The target is Sjogrens syndrome scleroderma autoantigen 1, from the Asgard group.

Target sequence: MMNERHDDSVKKMAELLRQGATMLAEACPQCGSPLLRVGEDIYCAKCNRRIVYEKSDRQKPAEGQVVKDILPELRETLIGKLDILKDVIGSETDTEALTRLANLMVLLLQALEKLEDMSR

Starting minibinder sequence: GAEEFEELFELNSEEDLSQLAVYLYQLLIALRSGDIERIERRTRRVIRLAEILNRRYRRRRAARARRAGRQ

Predicted starting complex, target first:
Amino acid sequence: MMNERHDDSVKKMAELLRQGATMLAEACPQCGSPLLRVGEDIYCAKCNRRIVYEKSDRQKPAEGQVVKDILPELRETLIGKLDILKDVIGSETDTEALTRLANLMVLLLQALEKLEDMSR
Amino acid sequence: GAEEFEELFELNSEEDLSQLAVYLYQLLIALRSGDIERIERRTRRVIRLAEILNRRYRRRRAARARRAGRQ
Repeated sequence: MMNERHDDSVKKMAELLRQGATMLAEACPQCGSPLLRVGEDIYCAKCNRRIVYEKSDRQKPAEGQVVKDILPELRETLIGKLDILKDVIGSETDTEALTRLANLMVLLLQALEKLEDMSR
Repeated sequence: GAEEFEELFELNSEEDLSQLAVYLYQLLIALRSGDIERIERRTRRVIRLAEILNRRYRRRRAARARRAGRQ
């Protein structure tokens, strides 16, 4: 029941944000955590590593993955997933798969409601 | 919208709001990945924290309105 290396990658990421780092909508290739830009460097706070891209890859994640307003972007993404789920649920006949999809849809609707409450 | 977001910041600690931002980014990444278990876990985190913060905001706003109305 030990948390993973819980010594608080979330707390570390939050602290870097308070210090002016920019969080990216780009996942660390090793652990999946959101990457942060500090100056010109891209870091994974969970792995505690600088992320280095090859010379032939001219697009740095910092510019292509910066989300100017996280709440609108998240709302739009959630709505898109709900639309996909609507179609998948409509064609699904396996009871266990249908139950899982329905539970996911309810959860996403709850998240959307809470995000809209925060915006009001 | 933007005014209520600013009020939320005023009524909640900067630390709590930074933690929420991390959770929102984690959820966005999970949604884009398609990993259903990760999406479920990250979504529950956002809902829980958002509910706590929203409850604190509404409670504090109501208390301010009652003080203002008593004058």

The structures and outcomes we discuss are computed predictions rather than measurements, and real binding may differ.

## Trial 1: Position 23

We begin in the binder's second helix with Tyr23 to Leu, and predicted affinity decreases. Both side chains rest against the target's Val10, so the contacts do not explain the difference. The broad aromatic ring may simply cover that valine better. We keep the starting design.

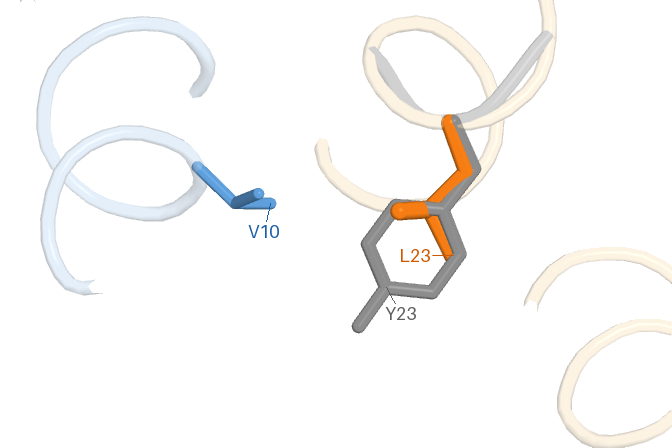
Tyr23 to Leu beside target Val10, with the old side chain in gray, the new one in orange and the target in blue. The close-ups each come from a single predicted structure, whose polar contacts are dashed; a bond that most other predictions lack is treated as absent in the text.

## Trial 2: Position 28

Further along that helix, Leu28 to Tyr is predicted to be damaging. The leucine sits against the target's Ile70, Glu73, Leu74 and Thr77. Tyrosine trades Thr77 for the target's Ala25, and binder Arg32 loses its salt bridge to Glu73. The larger ring probably fits this helical surface poorly and disturbs its neighbors. The starting design stays.

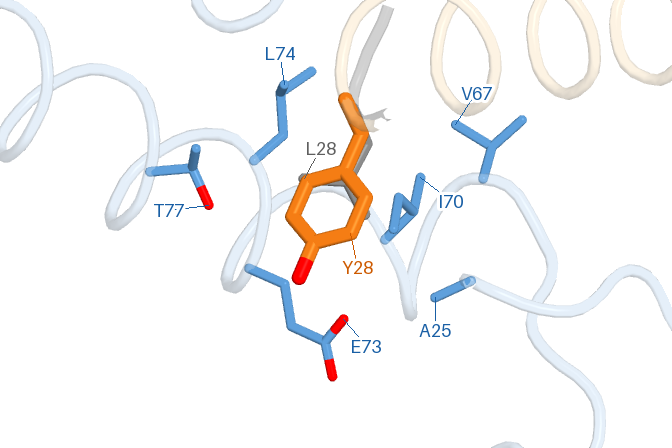
Leu28 to Tyr among target Ala25, Ile70, Glu73, Leu74 and Thr77.

## Trial 3: Position 5

In the first helix, Phe5 to Tyr is expected to enhance affinity. Phenylalanine touches the target's Leu71. Tyrosine keeps that contact, adds target Met118 and Ser119, and hydrogen bonds to target Arg75, which also gains a salt bridge with binder Glu4. These additions may outweigh losses elsewhere, including a hydrogen bond from binder Tyr25 to the backbone of target Val67. We carry Tyr5 forward.

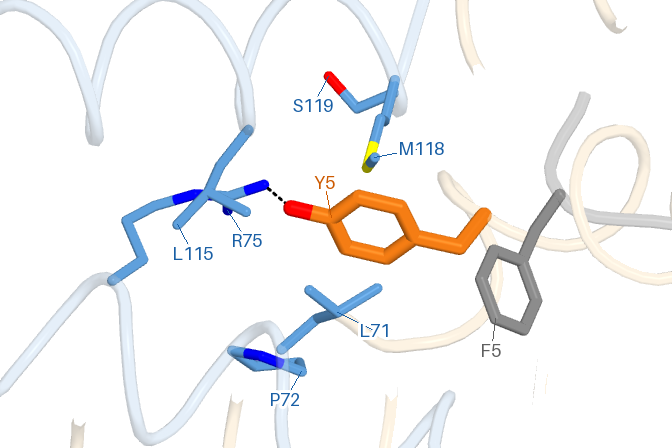
Phe5 to Tyr with target Leu71, Arg75, Met118 and Ser119.

## Trial 4: Position 8

One helical turn away, we add Leu8 to Phe, and the design is predicted to bind more tightly. Either residue meets the target's Met118, but an aromatic face may suit the methionine better. Binder Phe9 also picks up target Leu71, and binder Tyr57 picks up target Arg120. The best design so far now carries Tyr5 and Phe8.

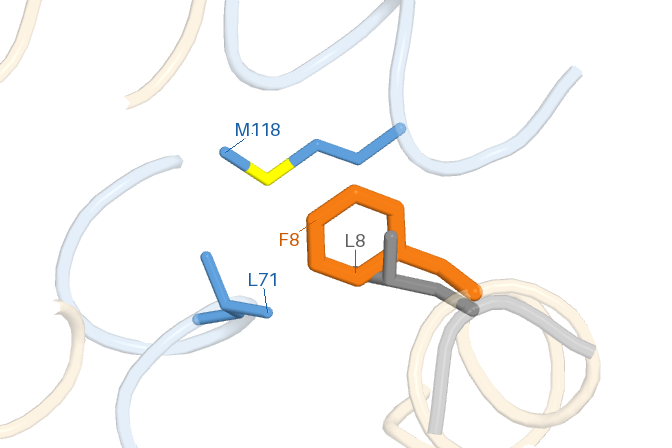
Leu8 to Phe beside target Leu71 and Met118.

## Trial 5: Position 57

In the third helix, Tyr57 to Arg is predicted to be tolerated, with no gain. Tyrosine lies against the target's Arg120 and hydrogen bonds to its backbone. Arginine gives up the packing but bonds to the backbones of both target Asp117 and Arg120. It looks like an even trade, and Tyr57 stays.

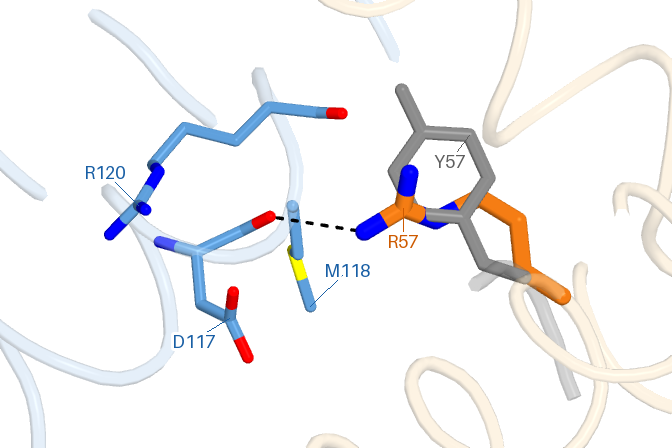
Tyr57 to Arg near target Asp117, Met118 and Arg120.

## Trial 6: Position 5 again

Now we reverse an earlier mutation with Tyr5 to Phe, and predicted affinity is about the same. Both rings contact the target's Leu71, Pro72, Met118 and Ser119. With Phe8 present, tyrosine no longer shows its hydrogen bond to target Arg75, so the earlier advantage may have depended on the surrounding sequence. We keep Tyr5, though its hydroxyl seems dispensable here.

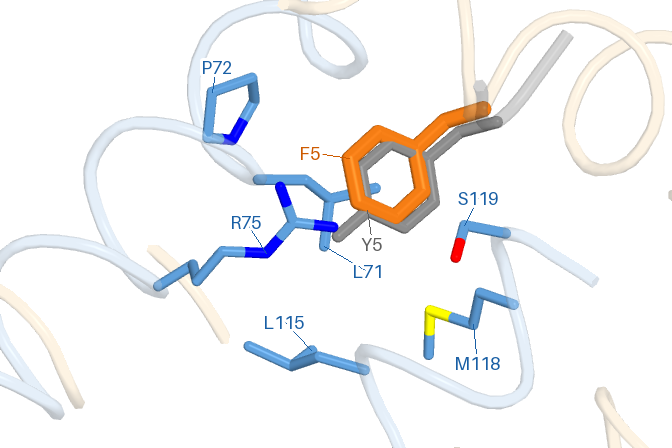
Tyr5 to Phe with target Leu71, Pro72, Arg75, Met118 and Ser119.

## Trial 7: Position 19

Gln19 to Arg, in the second helix, comes out level in the prediction. Glutamine only grazes the target's Val10 and Ala14, and arginine just brushes Ala14. With so little contact, the added charge presumably has nothing to work with. We leave Gln19 in place.

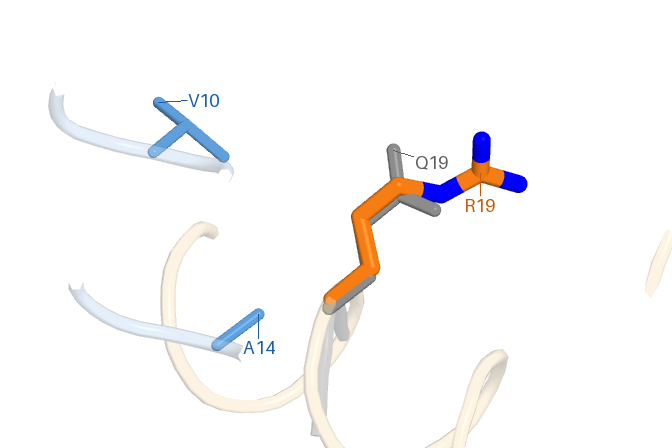
Gln19 to Arg near target Val10 and Ala14.

## Trial 8: Positions 9, 15 and 57

This trial changes each helix, with Phe9 to Leu, Glu15 to Asp and Tyr57 to Leu, and predicted affinity decreases sharply. Phe9 lies against the target's Lys68 and Leu71, and Tyr57 against its Arg120, whereas neither leucine holds a lasting contact. Binder Tyr5 also loses target Met118 and Ser119.

Asp15 turns a packing contact with target Arg18 into a salt bridge, which evidently does not compensate. Losing the aromatic rings is a plausible cause, but we cannot single out one mutation. None is kept.

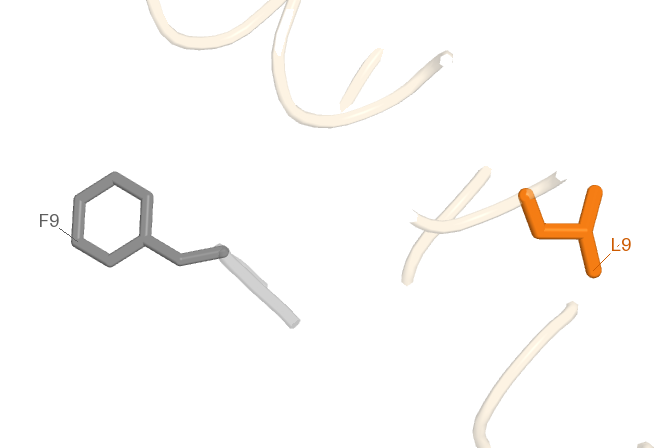
Phe9 to Leu, with the old binder laid onto the new pose and no target residue close enough to draw.

## Trial 9: Position 1

At the binder's tip, Gly1 to Ser is predicted to be neutral. This residue precedes the first helix and only skims the target's Pro72 in either form, so a small polar side chain seems to add little. Gly1 remains.

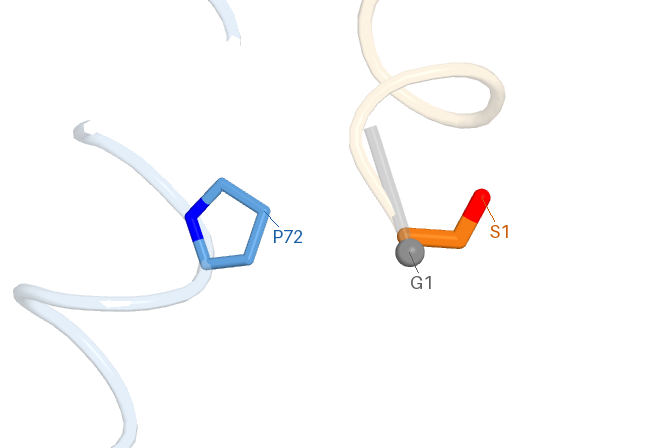
Gly1 to Ser near target Pro72.

## Trial 10: Positions 23, 45 and 47

Together, Tyr23 to Gln, Arg45 to Leu and Ile47 to Met leave predicted affinity essentially unchanged. The binder shifts, and position 23 lets go of the target's Val10. In the third helix, position 45 loses its faint contact with target His6, Asp7 and Val10. Met47 keeps isoleucine's contacts with target Leu107, Gln110 and Ala111, but not Lys114.

Binder Ser18 and Val22 also lose contacts near the start of the target chain, which suggests that this patch is expendable in some poses. The best design so far stands.

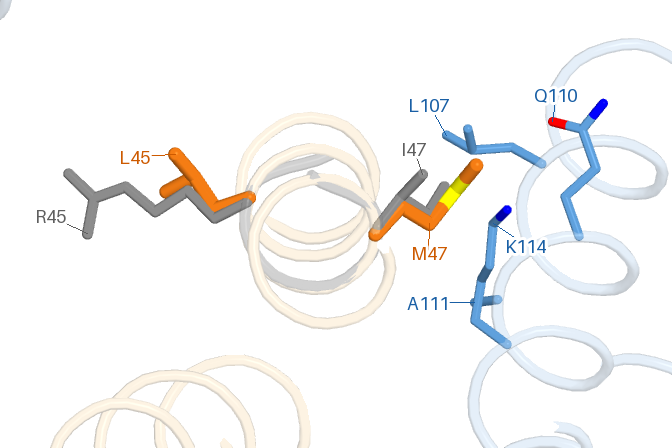
Ile47 to Met and Arg45 to Leu, with the old binder laid onto the new pose, and target Leu107, Gln110, Ala111 and Lys114.

## Trial 11: Position 8 again

With Phe8 to Ile, the design is predicted to bind much more weakly. Isoleucine fails to hold the target's Met118, and binder Tyr5 loses both that methionine and target Leu71. Leucine did reach Met118 earlier, so shape may matter as well as size: isoleucine branches close to the backbone and may seat the first helix poorly. We keep Phe8.

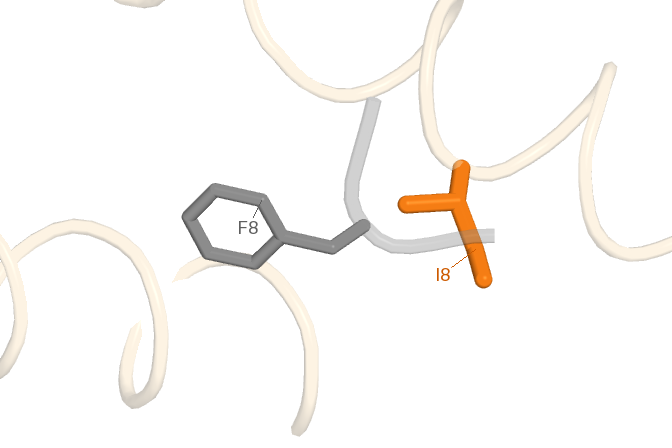
Phe8 to Ile, with the old binder overlaid on the new pose and no target residue near enough to show.

## Trial 12: Position 26

Back in the second helix, Gln26 to Ala is predicted to be tolerated, without improvement. Alanine still touches the target's Pro34, and binder Ile29 gains a contact with target Glu26. The glutamine's amide apparently contributes little, but with nothing gained we retain it.

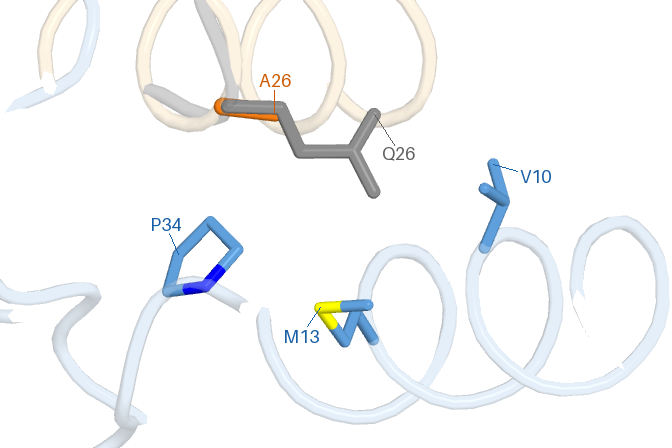
Gln26 to Ala with target Val10, Met13 and Pro34.

## Trial 13: Position 61

Arg61 to Trp, late in the third helix, makes little difference to predicted affinity. Arginine hydrogen bonds to the backbone of the target's Arg120, while tryptophan finds no stable partner. A bond at the end of the target chain may be worth little, perhaps because water competes for it. Arg61 stays.

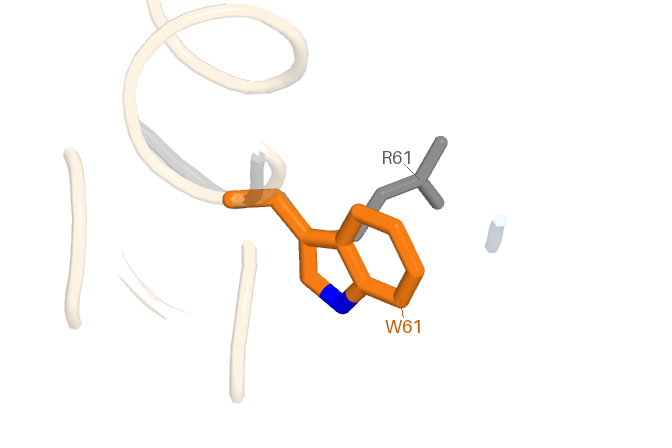
Arg61 to Trp, with the old binder overlaid on the new pose and no target residue within drawing distance.

## Trial 14: Positions 25, 39 and 43

Combining Tyr25 to Asn, Ile39 to Phe and Thr43 to Trp is predicted to be severely damaging. Beforehand, binder Tyr25 spans the target's Met23, Leu24, Ala25, Pro34 and Ile70. On the third helix, Ile39 lightly touches target Leu104 and Leu108, and Thr43 meets target Leu107.

The variant cannot be placed reliably, so we have no new contacts to read. Asparagine may cover too little hydrophobic surface, or the new rings may crowd the target's leucines. We discard all three mutations.

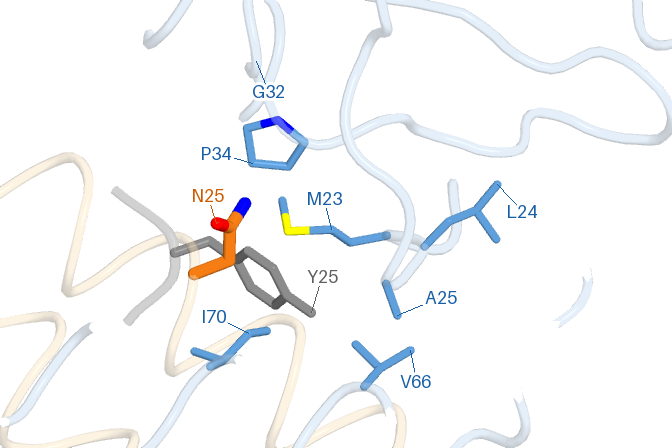
Tyr25 to Asn with target Met23, Leu24, Ala25, Pro34 and Ile70.

## Trial 15: Positions 5, 31 and 47

Next come Tyr5 to Met, Leu31 to Glu and Ile47 to Ser, which come out far behind in the prediction. In the best design so far, Leu31 on the second helix nestles against the target's Thr77, Leu78 and Lys81, and its backbone hydrogen bonds to that lysine. Tyr5 covers target Leu71 and Met118, while Ile47 covers target Leu107 and Ala111.

No trustworthy arrangement emerges for the variant. Removing a ring, adding a charge and shrinking a hydrophobic side chain could each weaken packing, and none is carried forward.

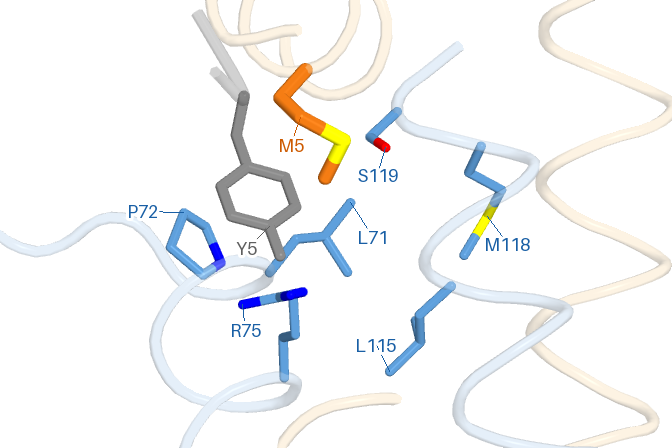
Tyr5 to Met with target Leu71, Pro72, Met118 and Ser119.

## Trial 16: Position 27

Leu27 to Met, in the second helix, is expected to leave affinity about where it is. Leucine contacts the target's Leu74, and methionine reaches its Leu78 as well. Either hydrophobic side chain seems adequate, and the extra reach may be offset by methionine's flexibility. We stay with Leu27.

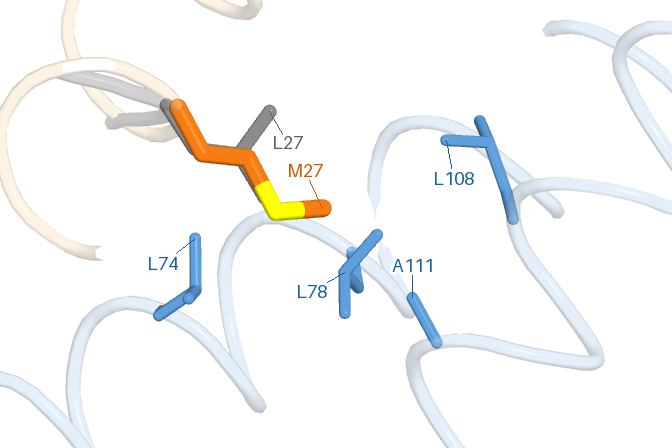
Leu27 to Met among target Leu74, Leu78, Leu108 and Ala111.

## Trial 17: Positions 15, 31 and 54

Glu15 to Tyr, Leu31 to Asp and Asn54 to Met are together expected to reduce affinity greatly. Before the change, Glu15 touches the target's Arg18, while Asn54 on the third helix meets target Asp117 and hydrogen bonds to the backbone of target Lys114. Afterward, the binder's placement is too uncertain to interpret.

As in trial 15, an acid replaces Leu31 beside target Leu78. Burying that charge could be costly even with target Lys81 nearby, although neither trial isolates it. We set this variant aside.

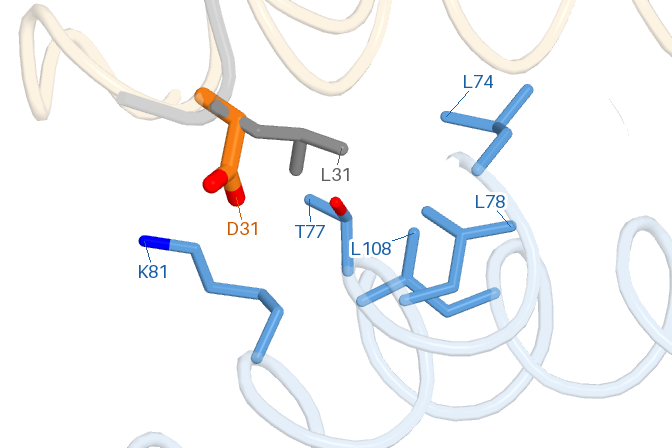
Leu31 to Asp with target Leu74, Thr77, Leu78 and Lys81.

## Trial 18: Positions 18, 22 and 25

Along one face of the second helix we make Ser18 to Ala, Val22 to Leu and Tyr25 to Arg, and predicted affinity increases. The binder shifts. Position 18 leaves the target's Ala14 and Arg18 for its Glu63, and position 22 releases target Val10, Met13 and Ala14. Of the tyrosine's partners, Arg25 keeps only target Ile70.

Meanwhile, binder Glu14 hydrogen bonds to the backbone of target Glu63, binder Leu17 leans on the same residue, and binder Phe9 gains target Gly64 while losing Leu71. The benefit may come from this new seating along the target helix, though no single mutation can take the credit. We keep all three.

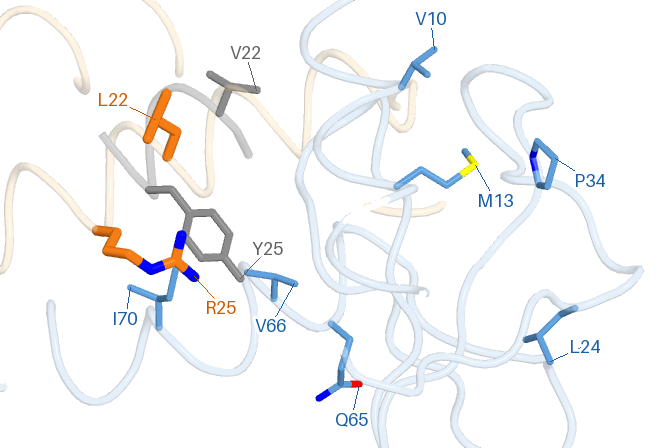
Tyr25 to Arg and Val22 to Leu, with target Val10, Met13, Pro34, Val66 and Ile70.

## What the predictions favor

The best design overall carries Phe5 to Tyr, Leu8 to Phe, Ser18 to Ala, Val22 to Leu and Tyr25 to Arg. It comes out far ahead of the start in the prediction, with a confidently modelled interface.

Final sequence: GAEEYEEFFELNSEEDLAQLALYLRQLLIALRSGDIERIERRTRRVIRLAEILNRRYRRRRAARARRAGRQ

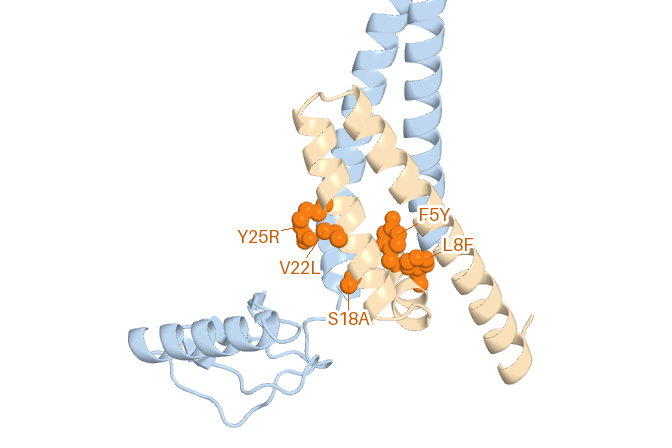
The whole final complex, with the target in pale blue, the binder in pale orange and side chains that differ from the start as orange spheres.

So what does this target want? The predictions favor hydrophobic coverage of its helical stretches from Glu63 to Lys81 and from Leu104 to Ser119. On the binder's first helix, that means aromatic rings: Tyr or Phe at position 5 against target Leu71 and Met118, Phe at 8 against Met118, and probably Phe at 9.

On the second helix, they favor Leu or Met at 27 and Leu at 28, both against target Leu74, and probably Leu at 31 against target Leu78. On the third, Ile or Met at 47 appears to suit target Leu107 and Ala111. Salt bridges border this core, joining binder Glu6 to target Lys68 and binder Arg32 to target Glu73. The binder's Ala18, Leu22 and Arg25 are favored as a set, while the single mutations tried at 1, 19, 26, 57 and 61 change little.

The predictions argue against Ile at binder position 8, Tyr at 28 and, in the starting design, Leu at 23. With less certainty, because these mutations come in groups, they also disfavor an acid at 31, small polar residues at 25 or 47, and bulky rings at 39 and 43.